# A minibinder at the strand edge of a Mesorhizobium response regulator

A tyrosine on a helix of the target, a response regulator from Mesorhizobium, marks one side of this binding site. Beside it runs a β-strand, and beyond that lies another helix bearing arginines and a glutamate.

Target sequence: MKHVLVIDDDAAMRRLIAEYLTMHALKVTAVHDSKQFDYVLSRELVDLVVIDLNLGREDGLAIVRNLATKSDVPIIVISGDRLDEAEKVVALELGATDFIPKPFGMREFLARIRVALRQRISSPRTREQRSFR

Starting binder, 76 residues: NNDFEDILEKFFKIIQKEAKKKKKKKNGKEENEPPFTIYYKKNKIKFRFAYDDGDVTFVYDPNKNTFQYTYERRKQ

Co-folded model of the target and the binder:
Amino acid sequence: MKHVLVIDDDAAMRRLIAEYLTMHALKVTAVHDSKQFDYVLSRELVDLVVIDLNLGREDGLAIVRNLATKSDVPIIVISGDRLDEAEKVVALELGATDFIPKPFGMREFLARIRVALRQRISSPRTREQRSFR
Amino acid sequence: NNDFEDILEKFFKIIQKEAKKKKKKKNGKEENEPPFTIYYKKNKIKFRFAYDDGDVTFVYDPNKNTFQYTYERRKQ
Repeated sequence: MKHVLVIDDDAAMRRLIAEYLTMHALKVTAVHDSKQFDYVLSRELVDLVVIDLNLGREDGLAIVRNLATKSDVPIIVISGDRLDEAEKVVALELGATDFIPKPFGMREFLARIRVALRQRISSPRTREQRSFR
Repeated sequence: NNDFEDILEKFFKIIQKEAKKKKKKKNGKEENEPPFTIYYKKNKIKFRFAYDDGDVTFVYDPNKNTFQYTYERRKQ
């Protein structure tokens, strides 16, 4: 069972994502700040991370940067309350796998998660191609 | 109506109540919802909440319409 870790300081958003993804056979851990985020990553296997850039006082892009330098885990970024082209570009350049502006449909969100999960770990080609980096 | 959605709503209401209680006791500071994990396993729904002093796990069995509750104290 694939495990998705979600960080968002909006409780309604955490619950909506957790509810929807769990209904579609995903294990979901939801946290509200970087301290909890780091704690979960240190103790559990996580197959994909969802980072909401709107984390109140915390910098969501710093979380993307820090994780991308340490891990090949897929990172899906969701925007804050406003679409910002510069934010999208920076998130992708820092190592985000995908960027999804709000508002987004849950079907599209799930589809993008499934694509990112398929392309990382379960591919024998990806494992054998590690030597080409 | 889906039993799964109703159960999730009940558990999220429980989490919210406990977070509000802790917020009040600590002058409304620092104590938000604990990290939570939700998943299916063997046709049962598991909800785990990671409090500072331990994990609380609820297991719902949809075939029996029953809940089990466990608490596992965190060492250290």

All structures here are models, and each effect on binding is judged by computation from the predicted interface, not measured.

The binder's first strand pairs with the target's, Phe36 making a backbone hydrogen bond to target Ala30 and Ile38 another to target Val28. The binder's first helix rests against the target helix spanning Arg14 to Met23. Every swap below is in the binder.

## The paired strands

The first variant has aspartate in place of Ile38 and methionine in place of Tyr40. It ranks far lower than the start and has no reliable docked structure. Ile38 had packed against target Thr22, whereas Tyr40 only grazed the target. A charge beside the paired backbones is plausibly costly, though the swaps are not tested separately.

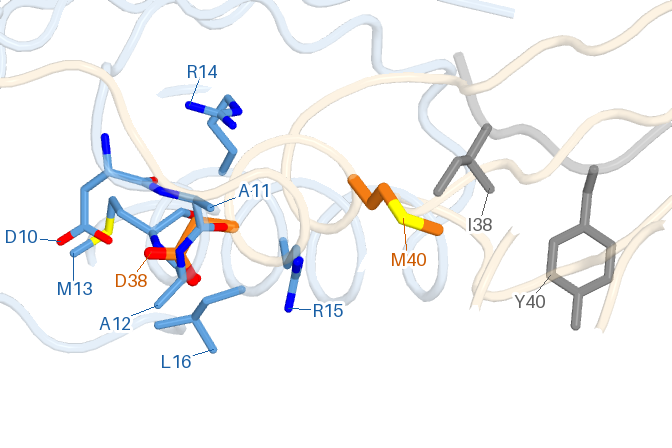
Aspartate 38 and methionine 40 are laid onto the earlier pose near target residues Asp10 to Leu16, with old side chains gray, new ones orange and the target blue. These views use one predicted model apiece and draw its polar contacts as dashes; the description keeps to bonds found in a majority of the models.

Histidine in place of Phe12, with phenylalanine in place of Pro35, is predicted to boost binding, and this becomes the best design so far. The proline touched target Val31 and Gln36; the larger ring also reaches target Thr29, Tyr39 and Val40. Covering this largely nonpolar patch probably helps, since His12 loses the old contact with target Arg15 and other helix contacts recede.

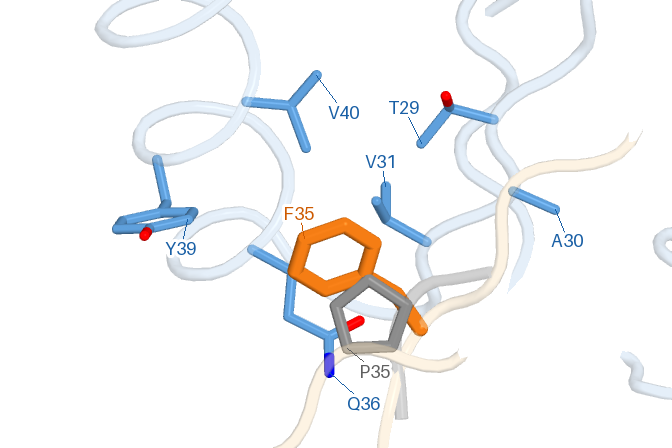
Phenylalanine replaces Pro35 beside target Val31, Gln36, Tyr39 and Val40.

The next variant carries leucine in place of Glu5, isoleucine in place of Glu33, arginine in place of Phe35 and asparagine in place of Ile38. It ranks far lower, and the model cannot place it with confidence. Both hydrophobic strand residues turn polar and Glu33 can no longer pair with target Arg14, so the cause may be shared.

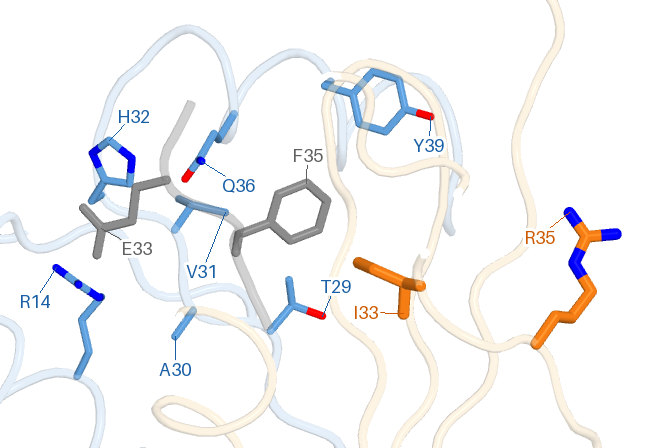
Arginine 35 and isoleucine 33 are laid onto the earlier pose near target Arg14, Val31 and Tyr39.

## The flanks of the binder strand

Lysine in place of Glu33 and phenylalanine in place of Tyr40 leave the ranking about level. Lys33 loses the salt bridge to target Arg14 but still touches target His32 and hydrogen-bonds through backbone to target Gln36. Phe40 adds target Met23 to its contact with Thr22. The salt bridge appears dispensable, unless that packing compensates.

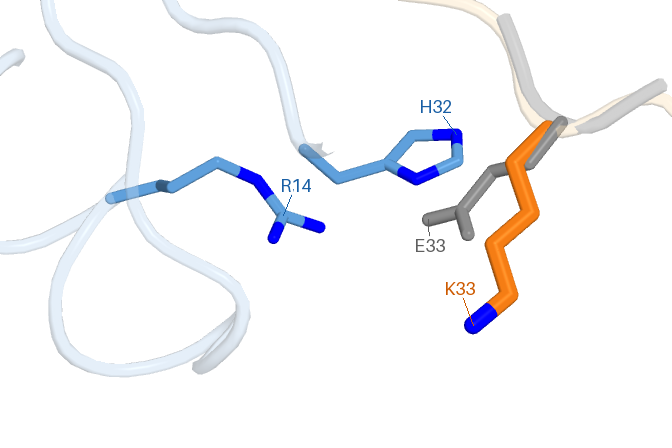
Lysine replaces Glu33 near target Arg14 and His32.

With methionine in place of Phe4, aspartate in place of Glu5, phenylalanine in place of Tyr39 and histidine in place of Tyr40, predicted binding diminishes sharply. The original aromatics at 4, 39 and 40 lay against target Glu19, Lys27 and Thr22 respectively. No dependable complex emerges to show which change matters.

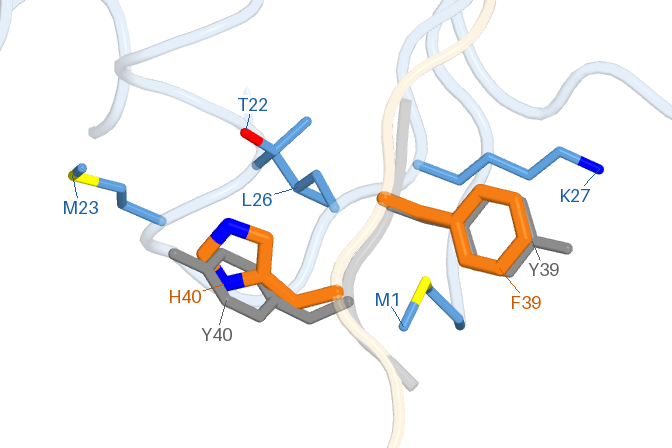
Phenylalanine 39 and histidine 40 are shown with target Met1, Thr22, Met23 and Lys27.

Another variant has phenylalanine in place of Glu9, isoleucine in place of Phe35, valine in place of Ile38 and tryptophan in place of Tyr40. Its rank is essentially unchanged. Ile35 covers the nonpolar patch but misses target Thr29. Val38 adds contact with target Ala18, Trp40 reaches target Met23, and Phe9 makes no lasting contact. Hydrophobic substitutes seem tolerated in this combination.

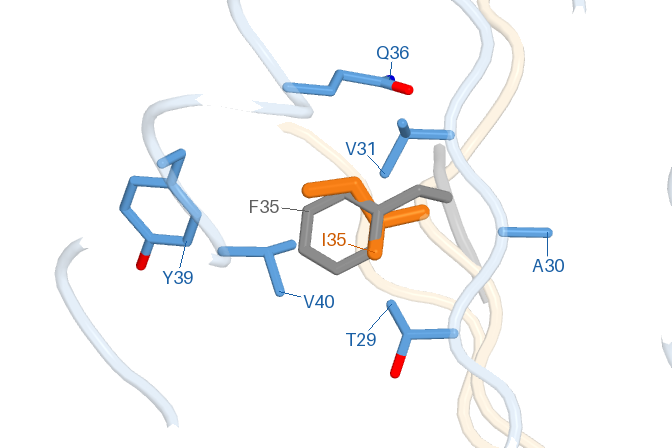
Isoleucine replaces Phe35 beside target Val31, Tyr39 and Val40.

Tyrosine in place of Ile15, methionine in place of Ile38, alanine in place of Tyr40 and isoleucine in place of Lys46 together rank higher, and all are carried forward. Met38 keeps the strand pairing, extends to target Ala18 and Glu19, and adds a backbone hydrogen bond to target Thr22. Ala40 only brushes the target, and positions 15 and 46 have no steady contact. The flexible methionine may fit better beside a small neighbour, but its contribution is not isolated.

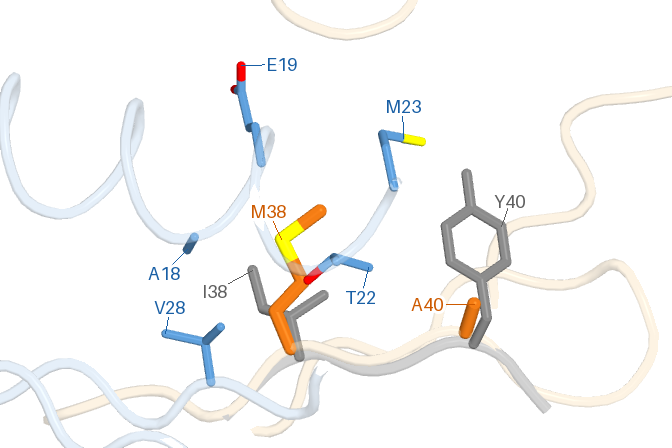
Methionine 38 and alanine 40 are shown with target Ala18, Glu19, Thr22 and Val28.

## The binder's helix, sheet and loops

Leucine in place of Phe11 and valine in place of Ile45 make no appreciable difference to predicted binding. Position 11 stays off the interface, and valine gives up only a glancing contact with target Met23. A salt bridge appears between binder Glu5 and target Arg15, without evident benefit.

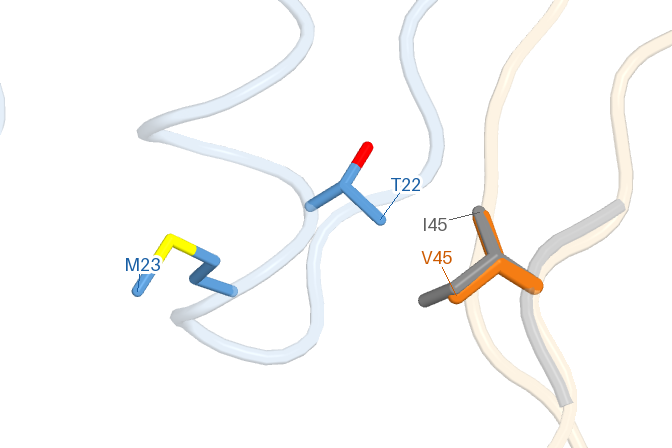
Valine replaces Ile45 near target Thr22 and Met23.

The design ranks lower with threonine in place of Asp3, methionine in place of Phe35, glutamate in place of Tyr39 and isoleucine in place of Ala40. Met35 misses target Thr29, and Glu39 keeps target Lys27 but loses Met1. Ile40 packs on target Thr22, while Thr3 stays clear. Binder Arg48 also loses its salt bridge to target Glu44. Several small losses may add up, since missing Thr29 was tolerated with isoleucine at 35.

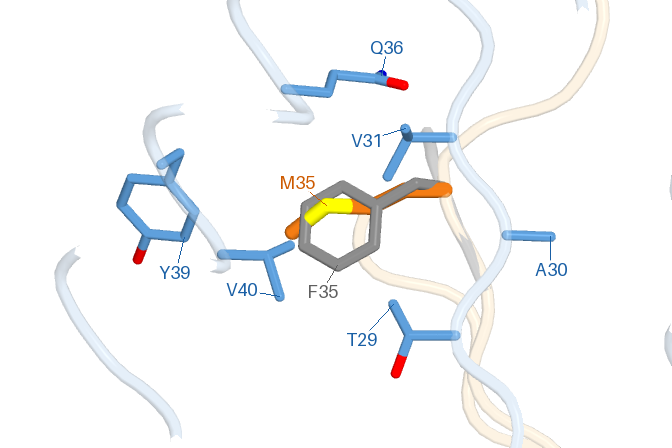
Methionine replaces Phe35 near target Thr29, Val31 and Tyr39.

Glutamate in place of Phe4, glutamine in place of Glu33, aspartate in place of Phe36 and glutamate in place of Met38 rank far lower, with no credible docking. Phe36 had packed against target Arg14, Ala18 and Ala30, and both Phe4 and Met38 against target Glu19. Carboxylates would probably resist burial here and could be repelled by that glutamate.

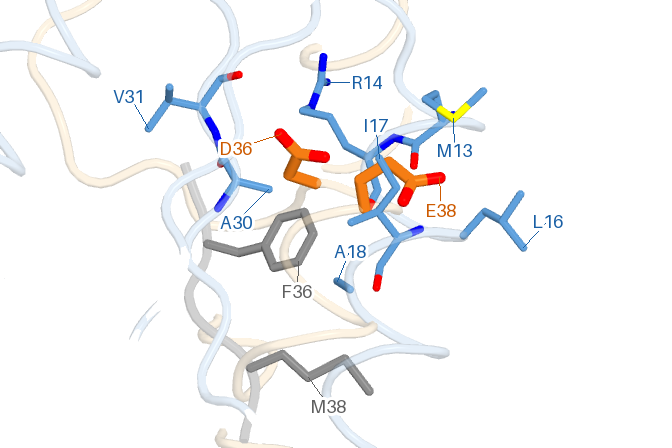
Glutamate 38 and aspartate 36 are laid onto the earlier pose near target Arg14, Ala18 and Ala30.

A further variant takes methionine in place of Phe36, aspartate in place of Ala40, tryptophan in place of Arg48 and methionine in place of Arg74. Predicted binding falls steeply, and the placement is uncertain. The swaps remove the ring over target Ala18 and Ala30, the salt bridge to target Glu44 and a faint contact with target Tyr39, while adding charge near target Thr22. Their effects cannot be separated.

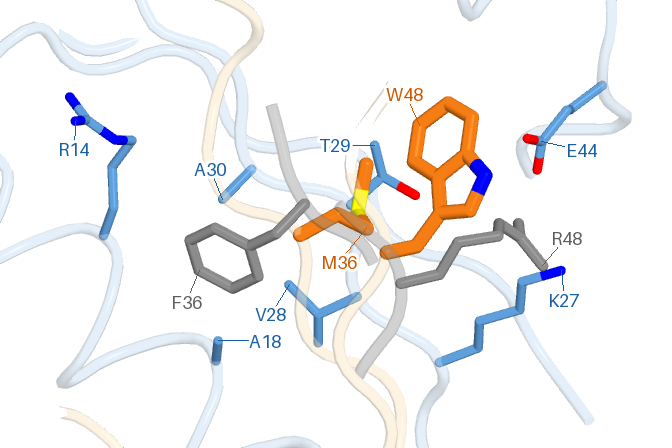
Methionine 36 and tryptophan 48 are laid onto the earlier pose near target Ala18, Lys27, Ala30 and Glu44.

Valine in place of Ile7, aspartate in place of Gln16, isoleucine in place of Phe49 and methionine in place of Pro62 are predicted to boost binding, giving a new best design so far. None touches the target steadily, so any effect is presumably indirect. Binder His12 now meets target Glu19, Thr37 regains packing on target Thr29, and Arg74 again hydrogen-bonds to target Tyr39. Meanwhile Met38 leaves target Ala18 and Glu19, and Phe36 leaves target Arg14.

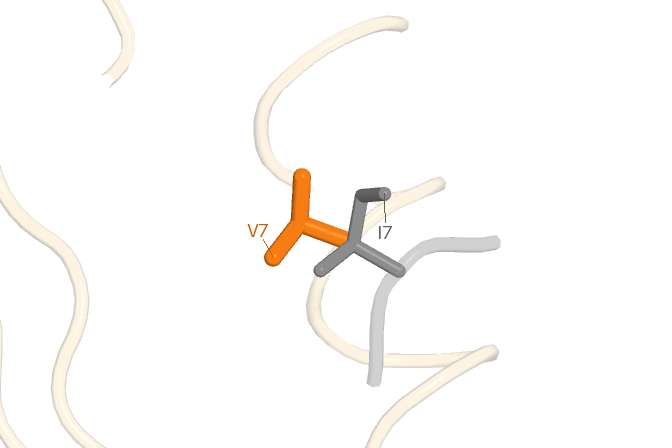
Valine replaces Ile7, with the old binder laid onto the new pose and no target residue close enough to draw.

Phenylalanine in place of Asn2, together with leucine in place of Phe11, ranks lower. Neither position holds a contact with the target before or after, so the contacts do not explain the drop.

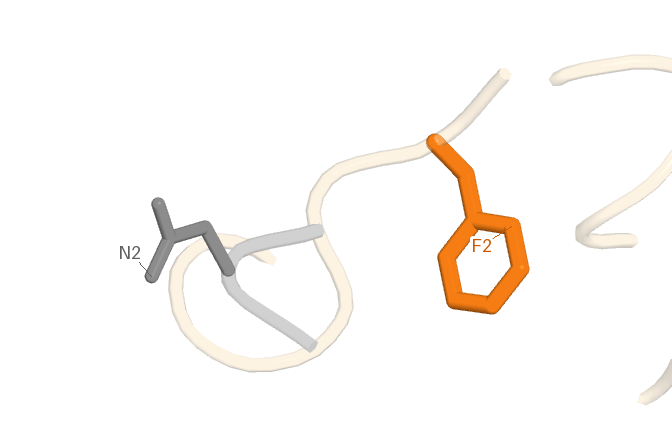
Phenylalanine replaces Asn2, with the old binder laid onto the new pose and no target residue within drawing range.

## Around target Ala30 and Val31

With leucine in place of Glu9, glutamine in place of Glu33, tyrosine in place of Phe36 and leucine in place of Tyr39, the ranking holds about steady. Tyr36 preserves the packing on target Ala18 and Ala30, and Leu39 that on target Met1 and Lys27. Leu9 merely skims target Glu19. Gln33 forgoes the salt bridge to target Arg14, again suggesting that it is optional.

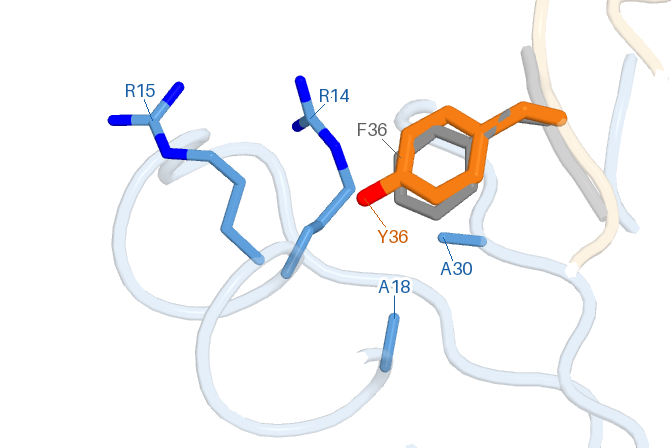
Tyrosine replaces Phe36 near target Arg14, Ala18 and Ala30.

Aspartate in place of Pro34 and arginine in place of Phe35 are predicted to diminish binding greatly. Arg35 touches target Val31 and Tyr39 and hydrogen-bonds to Gln36, but abandons Thr29 and Val40. Asp34 makes only light contacts, and the bonds from binder Arg48 and Arg74 disappear. A charged group probably suits this patch poorly, though losing the proline may also loosen the loop.

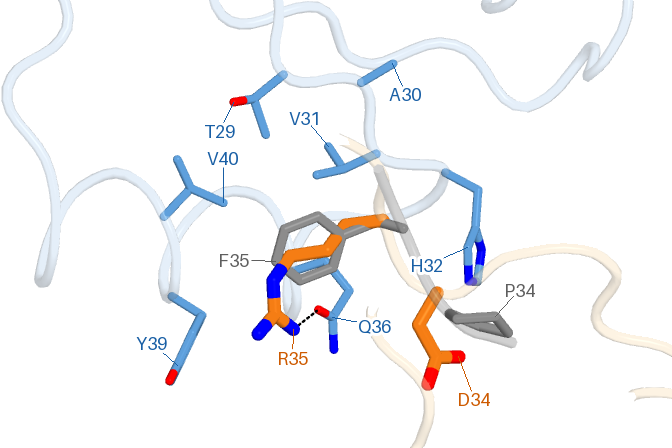
Arginine 35 and aspartate 34 are shown with target Val31, His32, Gln36 and Tyr39.

A variant with alanine in place of Leu8, Phe36 and Thr37, plus lysine in place of Glu33, ranks far lower and finds no convincing position on the target. The alanines remove side chains that met target Glu19, Ala18, Ala30, Lys27 and Thr29. Since Lys33 was tolerated earlier, this lost packing is the likelier cause.

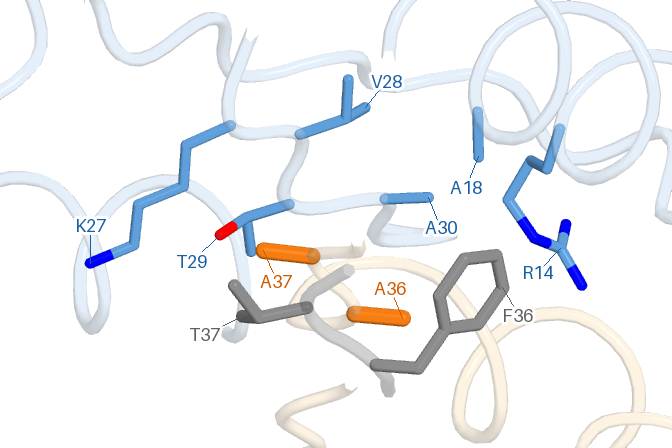
Alanines 36 and 37 are laid onto the earlier pose near target Ala18, Lys27, Thr29 and Ala30.

Methionine in place of Tyr15 and valine in place of Phe36 rank lower. Val36 keeps the backbone hydrogen bond to target Ala30 but no longer packs on it or on Ala18, and Met15 loses a slight touch on target Arg14. Valine seems too short to cover these small residues.

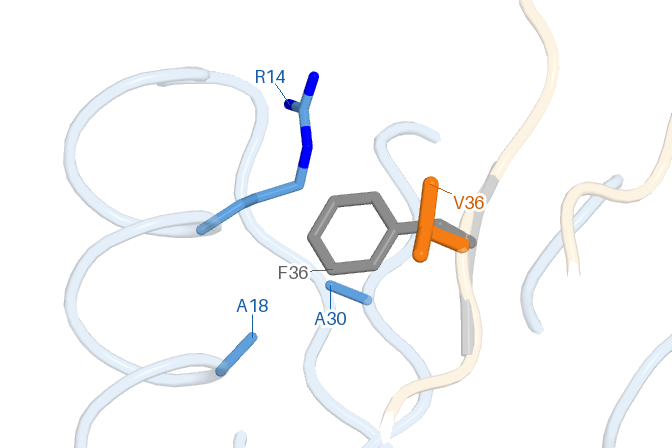
Valine replaces Phe36 near target Arg14, Ala18 and Ala30.

## The whole interface

The best design overall ranks far higher than the start and has a confidently predicted interface. It retains His12 and Phe35; then Tyr15, Met38, Ala40 and Ile46; and then Val7, Asp16, Ile49 and Met62.

Final sequence: NNDFEDVLEKFHKIYDKEAKKKKKKKNGKEENEPFFTMYAKKNKIIFRIAYDDGDVTFVYDMNKNTFQYTYERRKQ

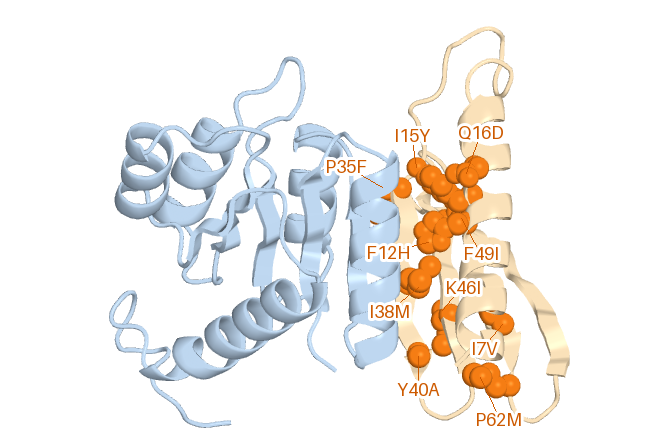
The final complex shows the target in pale blue, the binder in pale orange and the side chains that differ from the start as orange spheres.

The predictions favor a binder strand paired with target Val28 and Ala30 and lined with hydrophobic side chains. Position 35 is best served by phenylalanine, spanning target Thr29, Val31, Gln36, Tyr39 and Val40. Position 36 favors phenylalanine or tyrosine over target Ala18 and Ala30, and position 38 a nonpolar residue such as methionine against target Thr22. Binder Thr37 hydrogen-bonds to target Thr29, while tyrosine or leucine at 39 covers target Met1 and Lys27.

Around this core, binder Phe4, Leu8 and His12 rest on the target helix, and Arg48 and Arg74 bond to target Glu44 and Tyr39. Position 40 needs no bulk, and position 33 no negative charge. The predictions argue against arginine at 35, small or nonaromatic residues at 36, and polar or acidic residues at 38, although each was tried only alongside other swaps.